Substitutions in a minibinder against Immunity protein 51

The starting design was a 74-residue helical minibinder that laid its first two helices against the strands and adjoining loops of bacterial Immunity protein 51.

Target sequence: MAKKNEFAPCQLLEHEDGTFSLLFTDFDTTADTFEELDQEGGGYGWHGVVDALVRMRAPKLKKKLSYDPEASMFVALSKDKDALRQVAELIASAVADPELLKEAITKADPDLMD

Starting design: SEEERERREKAAKIAQILMGYAYRFLIRSGKIENALKELKNAYEQLADQYADNPDEKEALEEAFEEAEKLLKSQ

The two are predicted to dock like this:
């Protein structure tokens, strides 16, 4: 294939200071799953899900990550590009596996989902 | 086609969100020159990711030009 995004379904941006942002906006395919659990599946919803997935599967990433979501966009920030690649893999897994996504939503900190 | 319309709409959403992200970076940094560099940097990186998708690249270019004009009018 031509050029591919190794961070799919997310986009990675490298900033001038050498730090990175991981962006995720493709919420349509998972909206029904969030709705089943009475949650909004936007940037704040995915903040809660990613925080839960990190606790569940990759807790060592927690100290490497900051989050800066908004309603229409999930954002994770790090100096460590590989940490963000692992976050992108966690997101891809939850997009592909509704049962994993439901578990993460259930285990999410409700204060983050707002 | 329906598929082409959907791709254009998705690209427009991504472009608008990216430009909003660049604008938020300006607010945090307080320097228009840094925001313009970051906007251009983001545009170039996303344009490379969508190299095989001409409708998406066109939407991204239009969003970049709009955001650039807005930032320069600050």
């Amino acid at each position: 294939m031509a050029k591919k995004n190794e961070f799919a379904p997310c986009q990675l941006l490298e900033h001038e200071d050498g730090t990175f942002s991981l962006l995720f906006t493709d919420f349509d395919t998972t909206a029904d799953t969030f709705e089943e659990l009475d949650q909004e599946g936007g940037g704040y919803g995915w903040h809660g899900v990613v925080d839960a997935l990190v606790r569940m599967r990759a807790p060592k990433l927690k100290k490497k990550l900051s989050y800066d979501p908004e309603a229409s966009m999930f954002v994770a920030l790090s100096k460590d590009k590989d940490a963000l690649r692992q976050v992108a893999e966690l997101i891809a897994s939850a997009v592909a596996d509704p049962e994993l996504l439901k578990e993460a939503i259930t285990k999410a900190d409700p204060d983050l989902m707002d | 086609s329906e598929e082409e319309r959907e791709r254009r709409e998705k690209a427009a959403k991504i472009a608008q969100i990216l430009m909003g992200y660049a604008y938020r970076f300006l607010i945090r940094s307080g320097k228009i020159e840094n925001a313009l560099k970051e906007l251009k940097n983001a545009y170039e990186q996303l344009a490379d990711q969508y190299a095989d998708n001409p409708d998406e690249k066109e939407a991204l270019e239009e969003a970049f030009e709009e955001a650039e004009k807005l930032l320069k009018s600050q």

On binder helix 1, I17 rested on target T25 and M73, while Y21 lay against target L13, H15, L23 and M73 and hydrogen-bonded to target H15 and S21. K13 formed a salt bridge with target D28, and R24 with target D68 and E70. On helix 2, E38, N41, A42, Q45 and L46 followed the target strand from Q11 to H15.

All structures and binding effects here were computed and would need confirming by experiment. Each mutant was made from, and compared with, the best design so far. Residues belong to the binder unless marked as the target's.

1. Q45Y+D52V lowered predicted affinity. Q45 had lain against target L13 and E14 and hydrogen-bonded to the latter's backbone, whereas loop residue D52 only grazed the target. The mutant could not be placed reliably, perhaps because tyrosine could not reproduce the glutamine's bond.

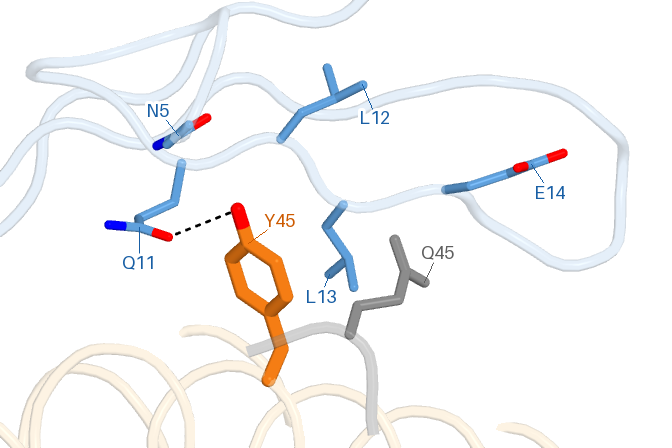
Q45Y near target Q11, L13 and E14, with the old side chain gray, the new one orange and target residues blue. Dashes in these pictures mark polar contacts in a single prediction; the text counts only contacts that most of the models share.

2. K13F+N41Q+Q45F was expected to hurt. Phenylalanines could supply neither K13's salt bridge to target D28 nor Q45's bond to the target E14 backbone, which N41 also bonded. No dependable binding geometry emerged, and the three effects could not be separated.

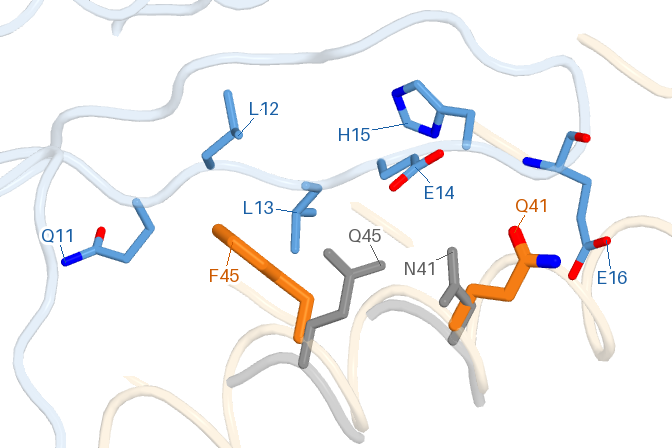
Q45F and N41Q overlaid on the earlier pose, beside target L13, E14 and H15.

3. With E38D+L46E, predicted binding was reduced. The side chain bonding to target H15 became shorter, and the leucine against target Q11 became charged. Either could have contributed, but the mutant's placement was uncertain.

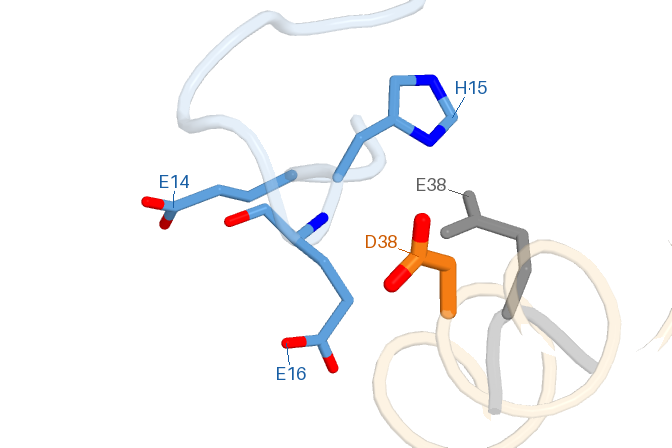
E38D overlaid on the earlier pose, near target E14, H15 and E16.

4. D48P+D52P left predicted binding essentially unchanged and was not kept. The aspartates, late in helix 2 and in the next loop, had only brushed the target's N-terminus, and neither proline made a lasting contact. Y50 gained contact with target Q11, without evident net benefit.

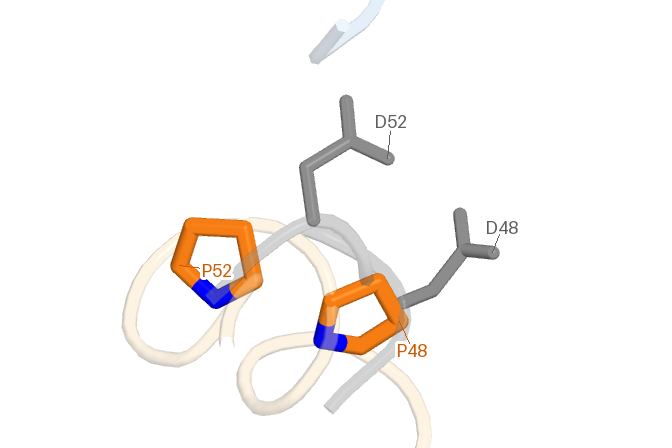
D48P and D52P, with the old binder superimposed on the new pose.

5. I17M+R24L+L46H was expected to reduce affinity. Leucine could not replace R24's salt bridges to target D68 and E70, and the side chains facing target T25, M73 and Q11 changed too. Lost charge pairing was a plausible cause, though there was no trustworthy complex to inspect.

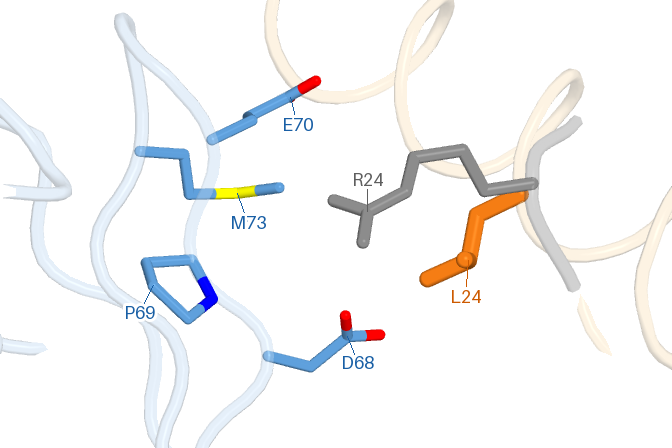
R24L overlaid on the earlier pose, near target D68, E70 and M73.

6. R28N+Q49N gave much higher predicted affinity and became the best design so far. R28 had skimmed target D68, and Q49 target N5, Q11 and L12; neither asparagine held a steady contact. Elsewhere, Y50 settled against target N5 and Q11, and I17 reached target Q11, while K13 lost its salt bridge and Y21 its bond to target S21 and packing with target H15. The benefit therefore appeared indirect.

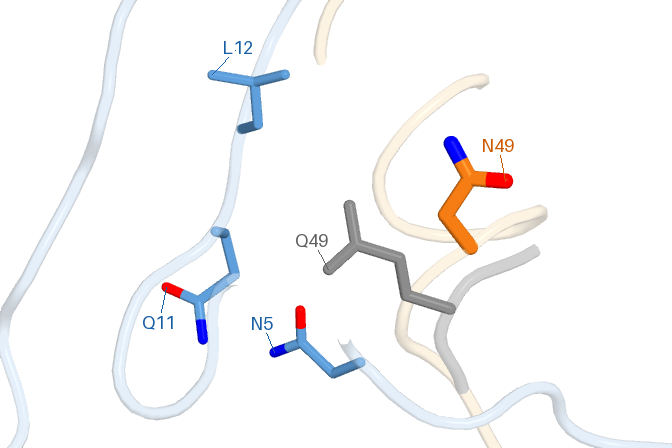
Q49N beside target N5, Q11 and L12.

7. With E38Q+Y50Q, the modelled interface deteriorated sharply. The binder shifted, and Q38 lacked the hydrogen bond to target H15. Y50 had covered target N5 and Q11 and bonded to the target L12 backbone, but Q50 only grazed target Q11. Helix 2 thus seemed to lose its grip in two places.

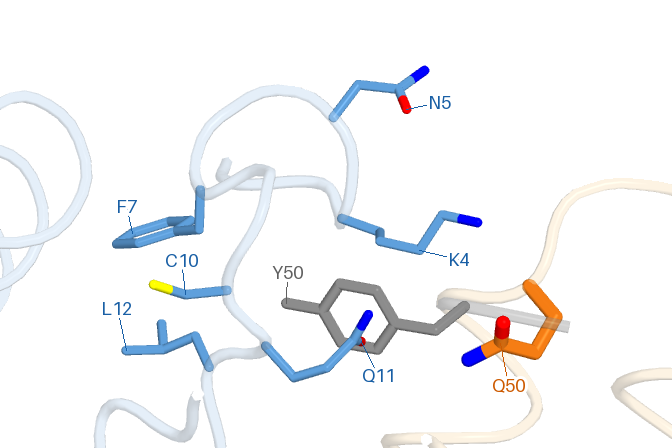
Y50Q among target N5, F7, Q11 and L12.

8. E38I+N41S+A42E was expected to hurt badly. It replaced the side chains bonding to target H15 and the target E14 backbone, and put a charge beside hydrophobic target L13. That mismatch may have mattered, but the complex could not be modelled with confidence.

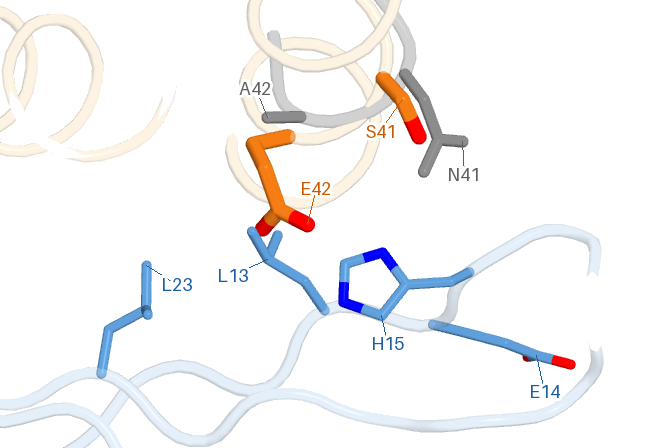
A42E and N41S overlaid on the earlier pose, near target L13, E14 and L23.

9. For N41S+Y50F, predicted affinity was far lower. Short S41 lost the bond to the target E14 backbone, and F50, lacking a hydroxyl, lost that to the target L12 backbone and scarcely reached target Q11. As the binder moved, Y21 left target L23; gains such as a salt bridge from K10 to target D28 did not compensate.

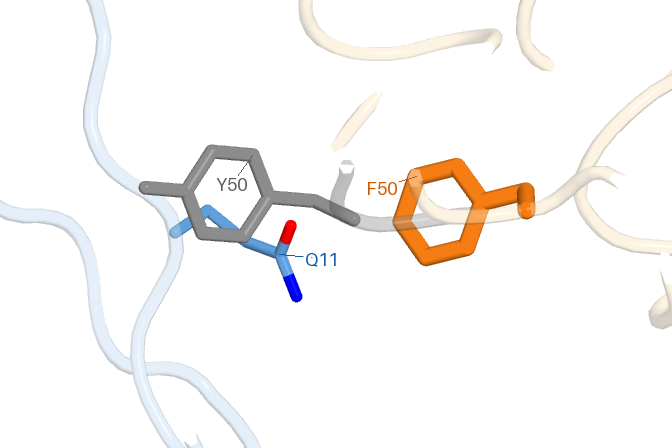
Y50F near target Q11, with the old binder superimposed on the new pose.

10. I17V+Y21L+L46N greatly reduced predicted binding. The original residues had together covered target Q11, L13, L23 and M73. Smaller or more polar replacements probably fitted this largely hydrophobic patch poorly, and no reliable placement was found.

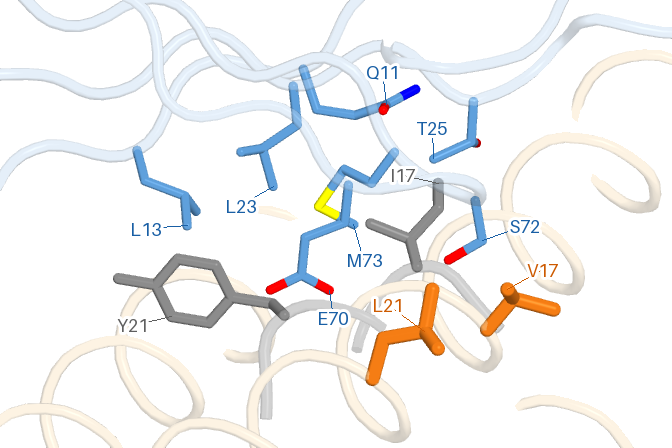
Y21L and I17V overlaid on the earlier pose, facing target Q11, L13, L23 and M73.

11. N41S+A42S improved the modelled interface and was carried forward. S41 gave up the bond to target E14, but the slightly larger S42 packed against target L13, which alanine had hardly reached. The binder shifted, bringing I17 onto target M73, L18 onto target L23 and K10 into a salt bridge with target D28, while I17 left target Q11 and R24 left target D68. N41S had also appeared in two losing mutants, so its effect could not be judged apart from its partners.

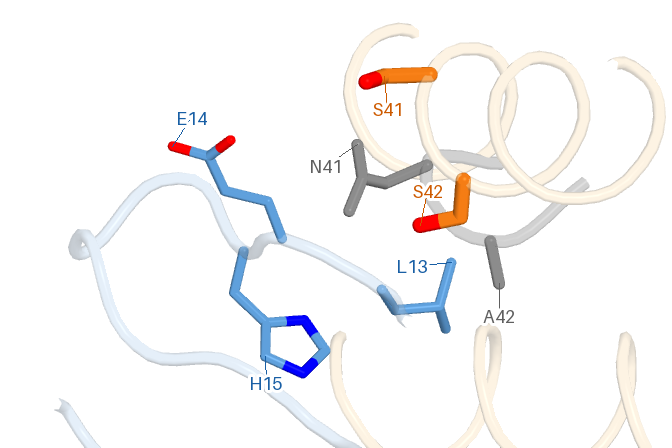
N41S and A42S beside target L13, E14 and H15.

12. Y21H+S29M was expected to reduce affinity severely. Y21 had nestled among target L13, S21, L23, M73 and V75, hydrogen-bonding to the serine, while S29 had no regular partner. The smaller, more polar histidine was the likelier cause, although the mutant's position was uncertain.

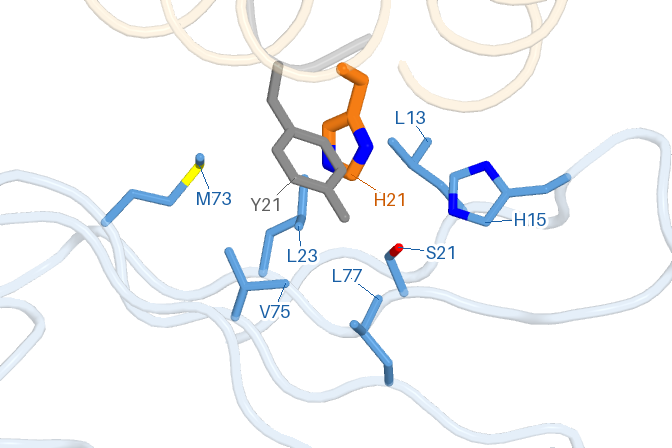
Y21H among target L13, S21, L23, M73 and V75.

13. With I17V+N49H, predicted affinity was much lower. V17 still met target M73. N49 had by now come to rest on target N5 and Q11, hydrogen-bonding to the latter, and histidine kept only the packing with target Q11. The binder also moved, taking L18 and Y21 off target L23 and K10 off target D28, which apparently outweighed new contacts elsewhere.

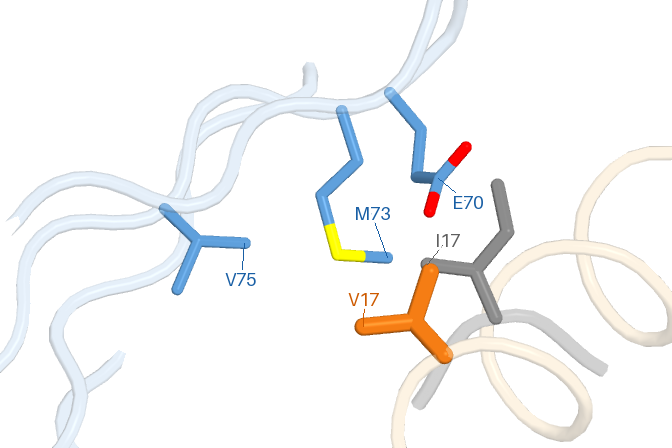
I17V near target E70, M73 and V75, with the old binder superimposed on the new pose.

14. R24H+F25A+Y50F made the modelled interface deteriorate markedly. H24 lost the salt bridge to target E70, and A25 lost the ring's contact with target H15. Position 50 only brushed target Q11 either way, which pointed toward the helix 1 losses.

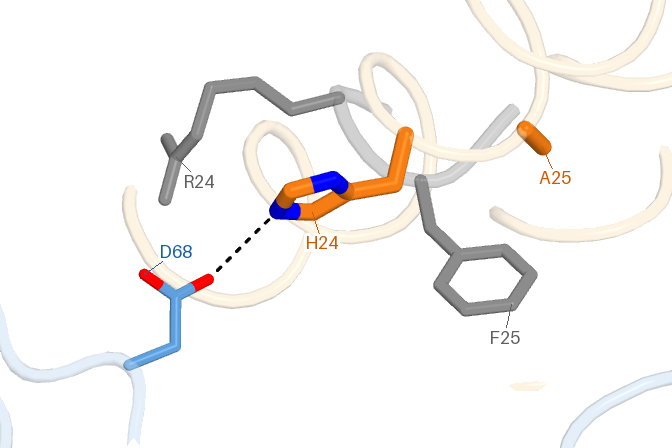
F25A and R24H near target D68, with the old binder superimposed on the new pose.

15. After K10A+Y21I+Y50V, predicted binding was greatly reduced. A10 could not pair with target D28, and V50 made no lasting contact. In the shifted complex, I21 kept target L13 and L23 but lost target S21, M73 and V75, suggesting that hydrophobicity alone did not replace tyrosine's reach and hydroxyl.

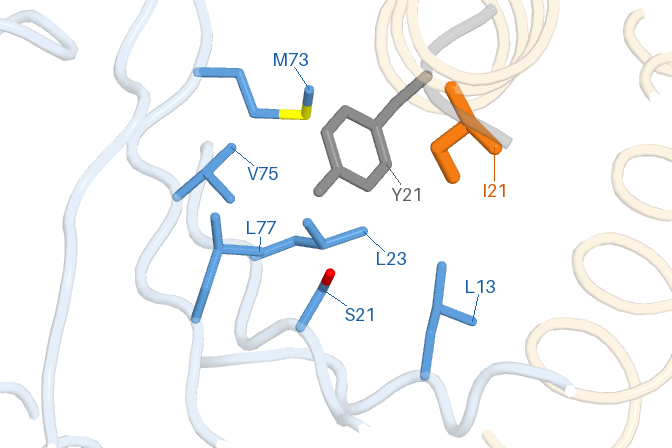
Y21I among target L13, S21, L23, M73 and V75.

16. K10N+R24H+N49T was expected to hurt considerably. It removed the positive partners of target D28 and E70, along with the amide bonded to target Q11. Losing these polar links together may explain why no convincing complex emerged.

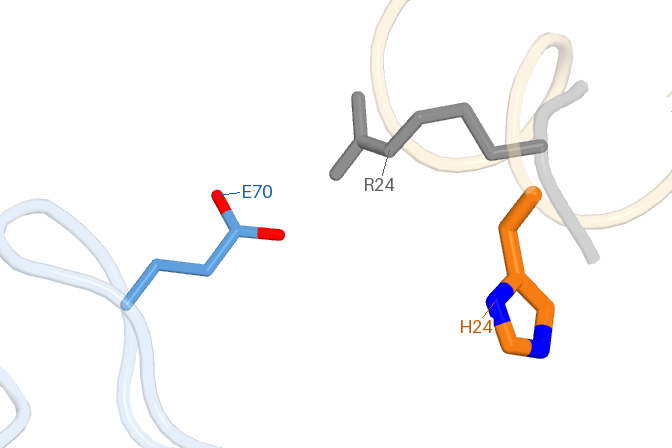
R24H overlaid on the earlier pose, beside target E70.

17. I14T+F25Y+E56M was expected to enhance affinity and was kept. Y25 preserved the ring contact with target H15 and added packing and a hydrogen bond to target D17, whose carboxylate suits a hydroxyl donor. Y50 also packed against target Q11 and bonded to it. T14 still only skimmed target T25, and position 56 on helix 3 stayed out of steady contact, making F25Y the likeliest contributor, though it was not tested alone.

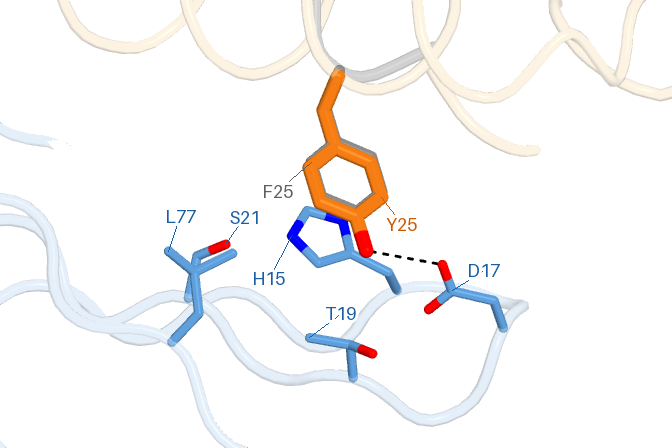
F25Y near target H15, D17 and T19.

18. For Y25M+A67G, predicted affinity was lower. Methionine still met target H15 but lost target D17, consistent with a role for the tyrosine hydroxyl. Position 67 had no lasting target contact, though glycine might have loosened helix 3.

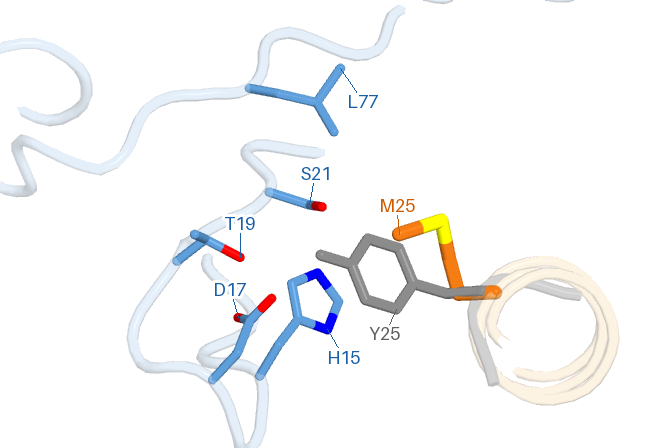
Y25M near target H15, D17 and T19.

The best design overall was mutant 17, carrying I14T+F25Y+R28N+N41S+A42S+Q49N+E56M. Its predicted affinity was far higher than the starting design's, and its interface was modelled with confidence.

Final design: SEEERERREKAAKTAQILMGYAYRYLINSGKIENALKELKSSYEQLADNYADNPDMKEALEEAFEEAEKLLKSQ

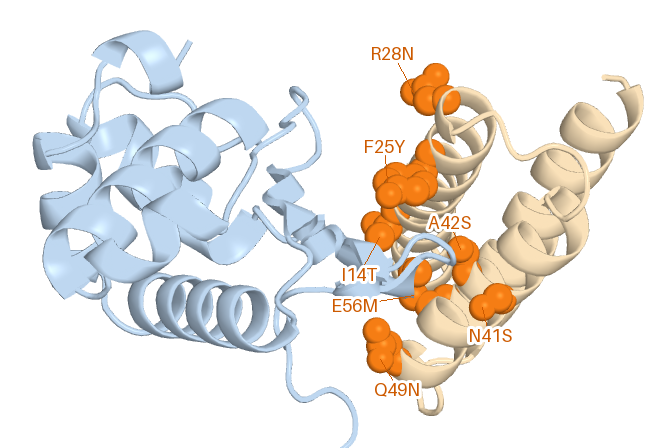
The final complex, with the target pale blue, the binder pale orange and side chains changed from the start as orange spheres.

The predictions favored a hydrophobic center: I17 on target S72 and M73, L18 on target Q11 and L23, and L46 on target Q11 and L13. Tyrosines combined packing with hydrogen bonds, Y21 to target S21 while covering target L23, M73 and V75, Y25 to target D17, and Y50 to target Q11. Positive K10 and R24 matched target D28 and E70. Along helix 2, the models favored small S42 against target L13 and amides at 45 and 49, bonding to the target E14 backbone and target Q11. E38 remained despite lying near like-charged target E16.

The predictions disfavored smaller residues at 21, loss of the ring at 25, loss of charge at 10 or 24, aromatics at 45, polar residues at 46, glutamate at 42 and replacement of Y50. Each of these came with other substitutions, so the preferences at single positions remain inferences.